The nanobody in this exercise covers an exposed β-sheet and the neighbouring loops of CyaY, an iron-sulfur cluster assembly protein from Gammaproteobacteria. Every structure and every change in binding described here comes from computation, with nothing measured.

Target sequence: MNDTSFELRAEQTLESIVEALEALEALDDTEIDLIDGVLTLEFDDGSQIIMNRQAAANQLWMASPDGPAHFDMRDDGWKNDKTGEDLADALGGALSRKLGSRVAIVI

Starting nanobody: QVQLVESGGGLVQPGRSLRLSCAASGYAVKFYFFAWYRQAPGKQRELVASIYNNGFTDYADSVKGRFTISRDNGKNTVYLQMNSLKPEDTAVYYCNVNPPDYWGQGTQVTVSS

Structure prediction before any mutation:
């Protein structure tokens, strides 16, 4: 794990997520945007998953139909501040529930 | 340049209600995220409630069921309805938006018998 600033690590993480999402055929009909540090997935039914930075807490935040989740910057990645769940696993879970099929995110 | 203006704070008795407003002004005011934070004397600033442009919300455990965050996208304004106020809710309340990260100057809420 490199010693990078929160802003750099958050940006790199969001870019890696976009790259992983764009490789998935299951998301071919999903609009994926990363604009000004906000990642937005919009599905056919108009529902969304949104990820943004919260610098005041050194966290990445995710809002999905499953509700909000906040991920702490850690040496070993990004972990849910209440459950310890890894960010990629949480996103994969939210996608799997939304799409009705298993989706895994590896970053 | 974006400016955030909080209003609606004041002195109230326990059990009463207040409604805070945060109006964002400035060019290209499209924010994905609004939040209310508060800071009591001698304590760290804490998240109270947040709302995304798609309507997703989150609340601190200490205010769940008593406070409601809402927004009017047409006015670029977010509200915090604070019901059943307690002395522990006494703090300066700050509005925050991102991206980019902007903060208001704060509005004082004092709950005292």
């Amino acid at each position: 794990m490199n010693d990078t600033s929160f802003e750099l690590r958050a940006e790199q993480t969001l870019e890696s997520i976009v790259e992983a999402l764009e490789a998935l055929e299951a998301l071919d009909d999903t609009e994926i945007d990363l604009i000004d540090g906000v990642l937005t997935l919009e599905f056919d039914d108009g529902s969304q998953i949104i990820m943004n930075r919260q610098a005041a807490a050194n966290q990445l935040w995710m809002a999905s139909p499953d509700g909000p989740a906040h991920f702490d910057m850690r040496d070993d990645g990004w972990k849910n501040d209440k459950t310890g769940e890894d960010l990629a696993d949480a996103l994969g879970g939210a996608l799997s529930r939304k799409l009705g099929s298993r989706v895994a995110i590896v970053i | 340049q974006v400016q955030l203006v909080e209003s609606g704070g004041g002195l109230v008795q326990p059990g009463r209600s207040l409604r805070l407003s945060c109006a964002a002004s400035g060019y290209a005011v499209k924010f994905y995220f609004f939040a209310w934070y508060r800071q009591a004397p001698g304590k760290q600033r804490e998240l109270v409630a947040s709302i995304y442009n798609n309507g997703f919300t989150d609340y601190a455990d200490s205010v769940k069921g008593r406070f409601t965050i809402s927004r009017d996208n047409g006015k670029n304004t977010v509200y915090l309805q604070m019901n059943s106020l307690k002395p522990e809710d006494t703090a300066v309340y700050y509005c925050n938006v991102n991206p980019p990260d902007y903060w208001g100057q704060g509005t004082q809420v004092t709950v005292s018998s």

Numbering runs sequentially along each chain, without an antibody scheme. Substitutions are always in the binder, and each mutant is built on and compared with the current lead, initially the starting nanobody.

Is the binder with Tyr52→Met + Asp58→Asn + Pro99→Tyr weaker or stronger? Much weaker, by prediction. In CDR2, Tyr52 lies against target Ile50, Asn52 and Ala63 and hydrogen-bonds to that asparagine, while Asp58 bonds to target His70. Pro99 in CDR3 rests on target Asp36 and Val38. The mutant has no reliable modelled placement, so its new contacts are unknown.

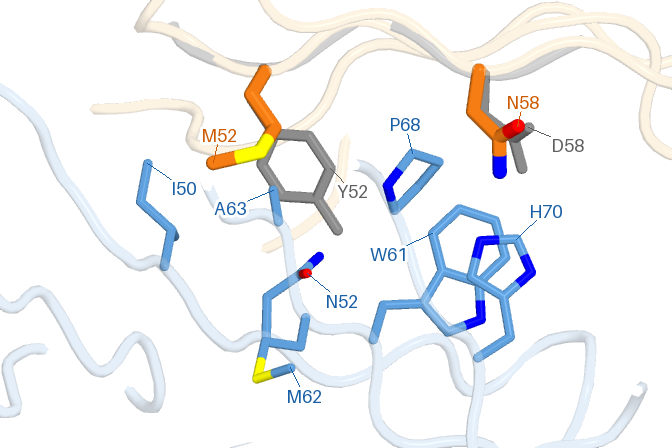
Tyr52→Met and Asp58→Asn, laid onto the earlier pose near target Ile50, Asn52 and His70, with old side chains gray, new ones orange and target residues blue. The close-ups each come from a single predicted structure, whose polar contacts are dashed; some don't hold up in repeat predictions, and the text doesn't count them.

How does Tyr32→Arg + Tyr52→His + Pro99→Val fare against the current lead? Far worse in the prediction, with no dependable pose. Tyr32 in CDR1 sits on target Val38. Histidine may be too short to replace Tyr52, and valine lacks proline's backbone restraint, but the three effects cannot be separated.

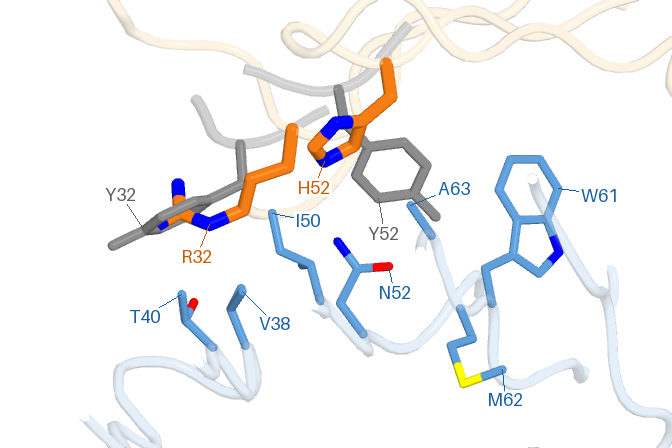
Tyr52→His and Tyr32→Arg near target Val38, Thr40, Ile50 and Asn52.

Is Phe56→Ile favourable or unfavourable for predicted binding? Strongly favourable. This CDR2 side chain keeps target Ala63 and Ser64 as partners and trades Pro65 for Gly67 and Pro68. Binder Asn54 gains hydrogen bonds to the backbone of target Gln48 and Ala63, and Tyr32 reaches target Thr40. The smaller, branched side chain probably lets the loop settle closer. This mutant becomes the current lead.

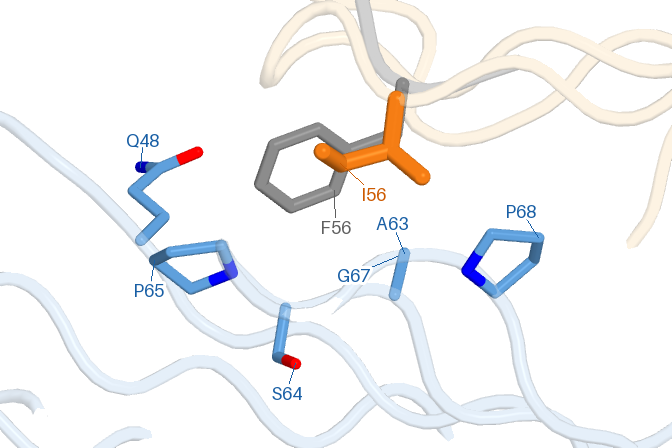
Phe56→Ile beside target Ala63, Ser64, Pro65, Gly67 and Pro68.

What does Phe33→Leu + Tyr52→Leu + Asp101→Glu do to the bound state? It is predicted to be greatly destabilised, and its geometry is uncertain. The mutant gives up two aromatic rings, those of Tyr52 and of CDR1's Phe33, which leans on target Trp61. Asp101 in CDR3 only grazes target Gln54, so the rings are the likelier cause.

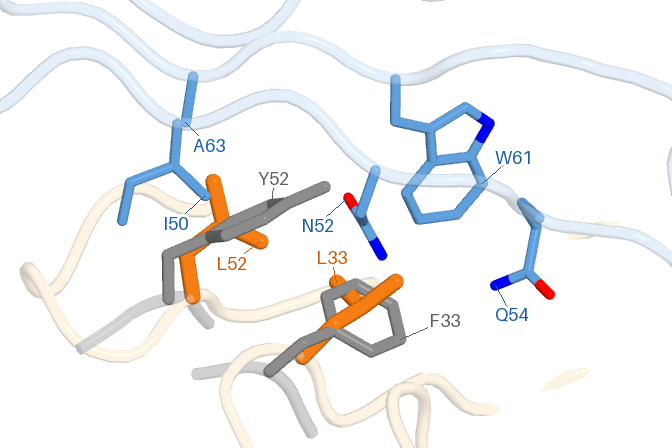
Tyr52→Leu and Phe33→Leu near target Ile50, Asn52 and Trp61.

How does Tyr52→Ser + Ile56→Phe + Thr57→Ile affect affinity? Computed affinity falls sharply, and no convincing complex emerges. Serine keeps a hydroxyl but lacks tyrosine's reach, and phenylalanine at 56 undoes the earlier gain. Thr57 in CDR2 merely brushes target Pro68.

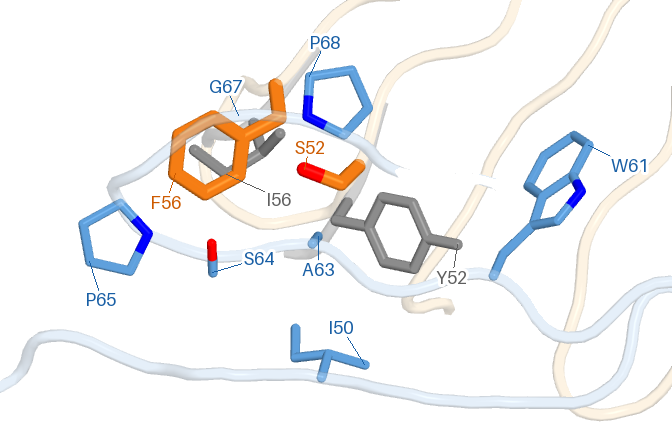
Ile56→Phe and Tyr52→Ser near target Ile50, Ala63 and Pro68.

Is Phe33→Pro + Asn96→Ser + Asp101→Tyr worth pursuing? No, it is expected to bind far worse, and it cannot be placed with confidence. Proline removes the ring facing target Trp61 and may distort CDR1. Serine may also fall short of the hydrogen bond that Asn96 in CDR3 makes with target Gln54.

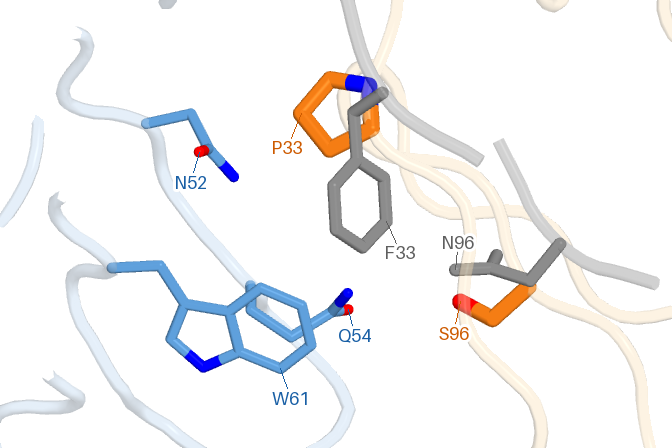
Phe33→Pro and Asn96→Ser near target Asn52, Gln54 and Trp61.

Does Tyr32→His + Ser50→Thr + Ile56→Leu weaken or strengthen the binder? It weakens predicted binding greatly, leaving no trustworthy pose. Tyr32 covers target Val38 and Thr40, while Ser50 in CDR2 hardly meets target Trp61. Leucine branches differently from isoleucine and might fit the loop around target Gly67 less well, though it is not tested alone.

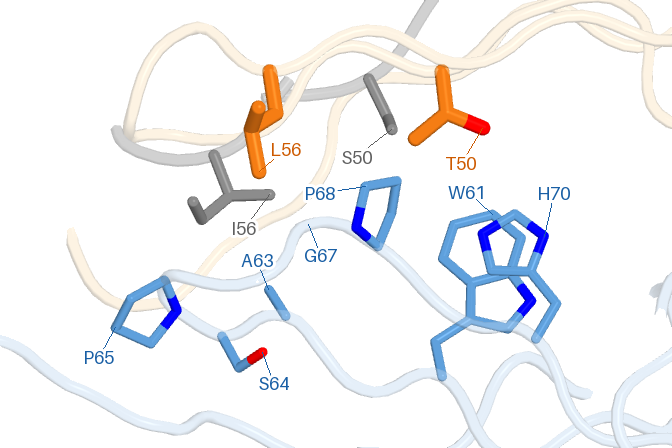
Ile56→Leu and Ser50→Thr near target Trp61, Ala63, Gly67 and Pro68.

How does Tyr52→Arg + Asn54→Arg + Asn96→Ser compare with the current lead? It fares far worse in the model, which finds no settled arrangement. All three original residues make hydrogen bonds to the target. Two long, charged side chains in CDR2 may also be hard to accommodate beside hydrophobic target Ile50.

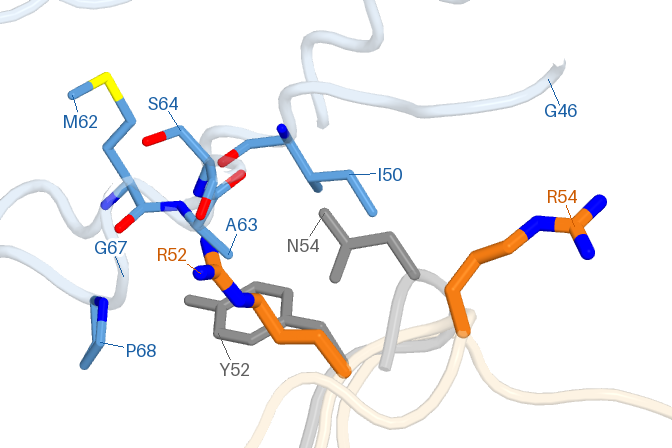
Asn54→Arg and Tyr52→Arg, laid onto the earlier pose near target Ile50, Ala63 and Ser64.

Does Tyr52→Thr + Ile56→Leu + Asn96→His help or hinder binding? It is computed to hinder it severely, and the pose is unresolved. Threonine probably cannot span target Ile50, Asn52 and Ala63 as tyrosine does, but the partners of target Pro68 and Gln54 change too.

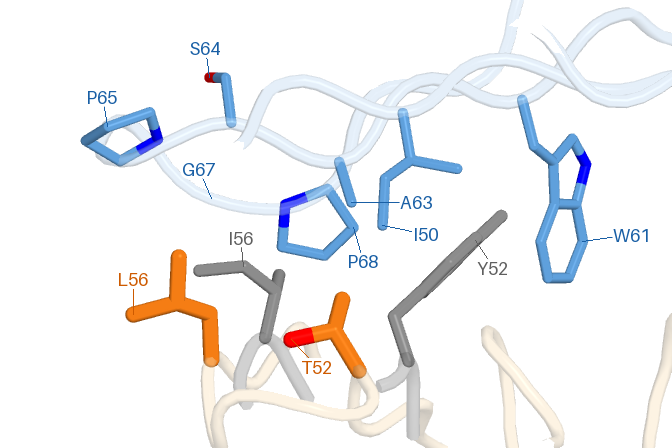
Ile56→Leu and Tyr52→Thr near target Ile50, Ala63 and Pro68.

How would you describe the impact of Asn53→Ile on the complex? The modelled complex is heavily destabilised, with no credible pose. Asn53 makes only glancing contact with target Ile50, so contacts do not explain this. It may instead support the shape of CDR2.

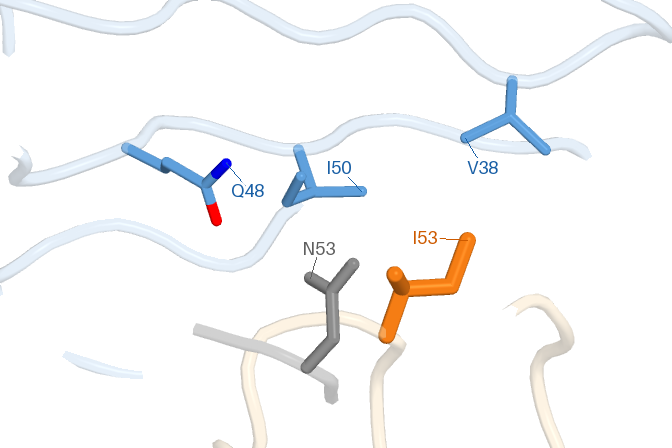
Asn53→Ile near target Val38, Gln48 and Ile50.

What happens to affinity with Asn96→Asp? Predicted affinity decreases. Both side chains hydrogen-bond to target Gln54, so the contacts offer no explanation. One possibility is the cost of partly burying a new negative charge.

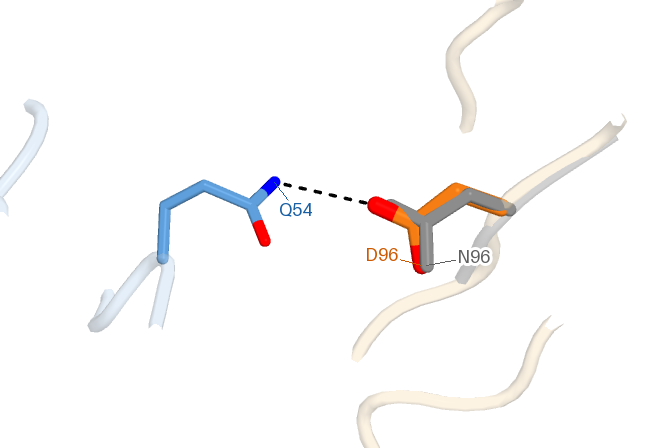
Asn96→Asp beside target Gln54.

Does Tyr32→Pro + Asp58→Ser + Asn96→Asp merit further work? No, its predicted binding is much worse. Proline keeps target Val38 but loses Thr40, while serine still touches target Pro68. Asp96 now has no stable partner, and binder Asn98 loses its hydrogen bond to target Asn52, suggesting a looser CDR3.

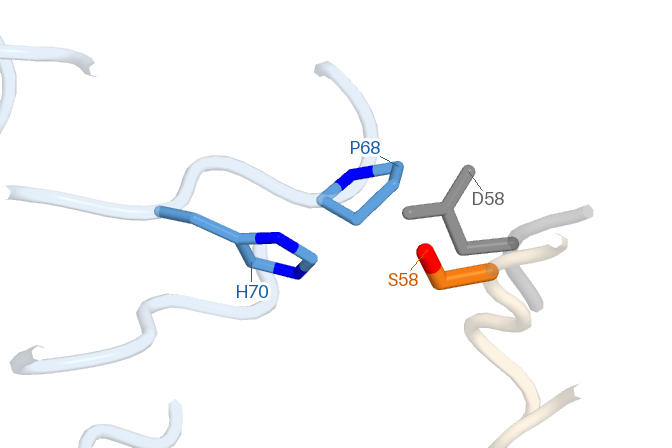
Asp58→Ser near target Pro68 and His70.

Is binding weaker or stronger with Phe33→Leu + Ser50→His + Ile56→Thr? It is predicted to be far weaker. Leu33 retains target Trp61, and His50 gains contact with that ring and a hydrogen bond to target His70. However, Thr56 loses target Ser64, Asn96 loses its bond to target Gln54, and framework Lys64 approaches the similarly charged target Lys82. A new hydrogen bond need not make up for losses elsewhere.

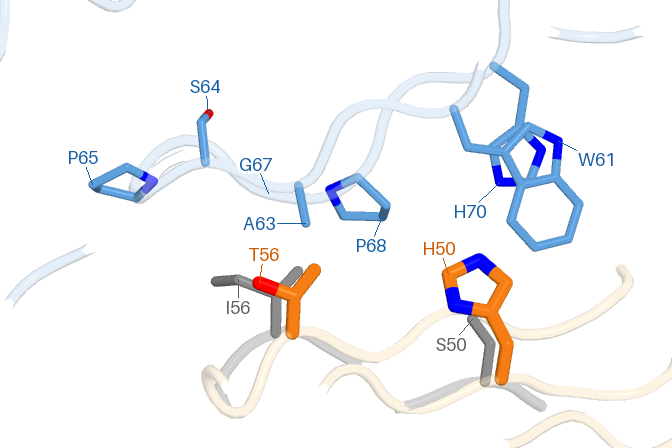
Ile56→Thr and Ser50→His near target Trp61, Ser64, Pro68 and His70.

How does Asn54→Val perform against the current lead? Worse, by prediction. Valine's side chain cannot hydrogen-bond to the backbone of target Gln48 and Ala63, and it only skims Gln48 and Ile50. Framework Tyr37 gains target Ala56, but Tyr32 loses target Thr40 and Ile56 loses target Gly67. The asparagine appears to hold CDR2 in place.

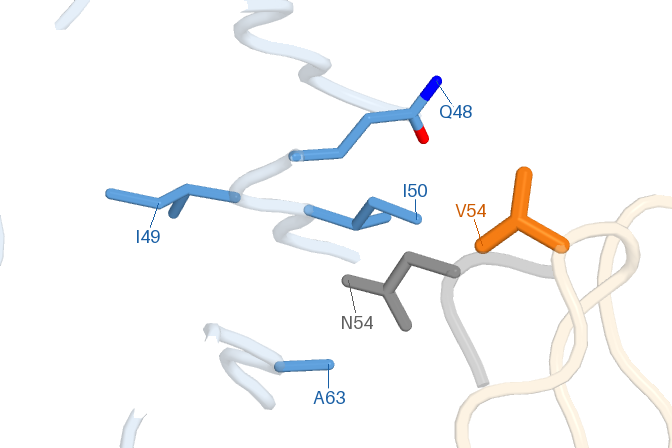
Asn54→Val beside target Gln48, Ile49, Ile50 and Ala63.

Is Tyr32→Arg + Ser50→Thr + Asn98→Arg favourable or unfavourable? Highly favourable for computed binding. Arg32 keeps target Val38 and Thr40, and adds contact with Ile50, a hydrogen bond to Thr40 and a salt bridge to Asp33. In CDR3, Arg98 replaces the bond to target Asn52 with bonds to the backbone of target Asp36 and Arg53, and lies on Val38, despite Arg53's nearby positive charge. Thr50 remains marginal, while Phe33 moves from target Trp61 to Val38 and Asn52.

Arginine plausibly suits this region by laying its carbon chain over hydrophobic residues while its tip reaches oxygen atoms. No substitution can be credited alone, and Arg32 has already appeared in a much poorer combination. All three carry forward as the new current lead.

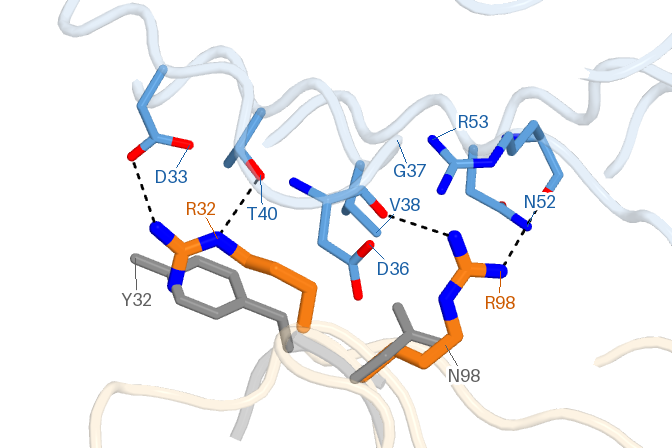
Asn98→Arg and Tyr32→Arg near target Asp33, Asp36, Val38 and Arg53, with the old binder laid onto the new pose.

What is the effect of Arg32→Leu + Asp58→Asn + Arg98→Pro on the bound state? A large predicted destabilisation. Leu32 keeps only target Val38, Pro98 scarcely reaches it, and Asn58 retains target Pro68 without Trp61 or the bond to His70. The binder shifts, and Phe33 leaves target Val38 and Asn52. The lost polar links probably matter, although their individual shares are unknown.

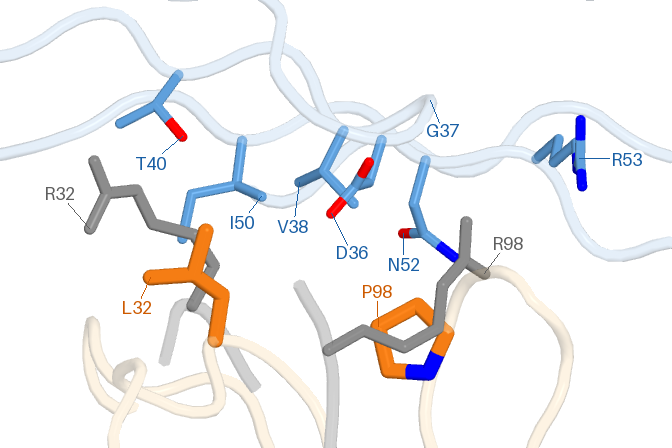
Arg32→Leu and Arg98→Pro near target Asp36, Val38, Thr40 and Arg53.

How does affinity respond to Tyr52→Phe? Modelled affinity drops steeply. The ring still lies on target Ile50 and Ala63 and adds Trp61, but the hydrogen bond to target Asn52 disappears. Since only a hydroxyl is removed, that bond appears important. The result also fits the poor showing of every other mutant that replaces Tyr52.

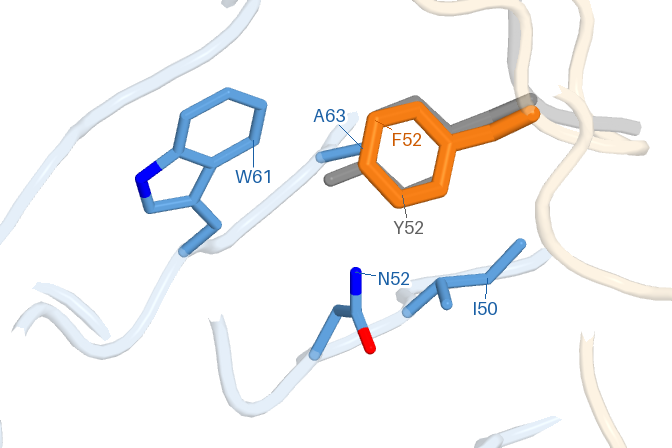
Tyr52→Phe beside target Ile50, Asn52, Trp61 and Ala63.

The best design overall carries Tyr32→Arg + Ser50→Thr + Phe56→Ile + Asn98→Arg. It is predicted to bind far better than the starting nanobody, and its interface is modelled with confidence.

Best sequence: QVQLVESGGGLVQPGRSLRLSCAASGYAVKFRFFAWYRQAPGKQRELVATIYNNGITDYADSVKGRFTISRDNGKNTVYLQMNSLKPEDTAVYYCNVRPPDYWGQGTQVTVSS

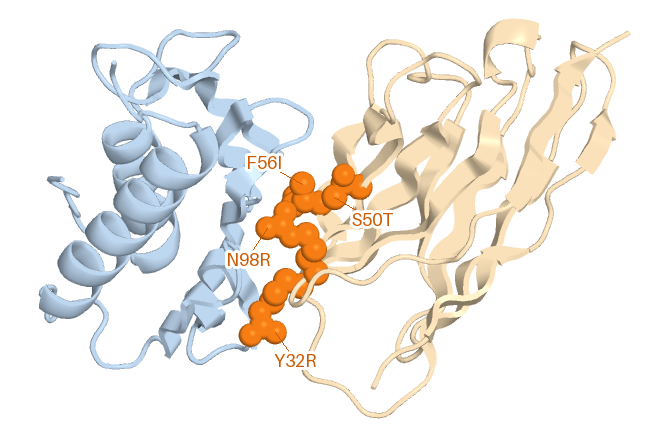
The whole final complex, with the target pale blue, the binder pale orange and side chains that differ from the start as orange spheres.

Against CyaY, the predictions favour a CDR2 that combines close packing with well-placed hydrogen bonds. Binder position 52 needs tyrosine, with its ring on target Ile50 and Ala63 and its hydroxyl at Asn52. Position 54 suits a small amide that bonds to the target backbone, and position 56 prefers isoleucine to phenylalanine against the loop around target Gly67 and Pro68.

Around target Asp33, Asp36 and Val38, the predictions favour long, positive side chains at binder positions 32 and 98, supported here as a combination with Thr50. Phe33 and Pro99 add packing on target Val38, Asp58 bonds to target His70, and framework Tyr37 and Leu47 meet target Gln54, though none of these is tested alone. The computed results argue against removing the Tyr52 hydroxyl, making Asn53 or Asn54 hydrophobic, or placing a negative charge at position 96.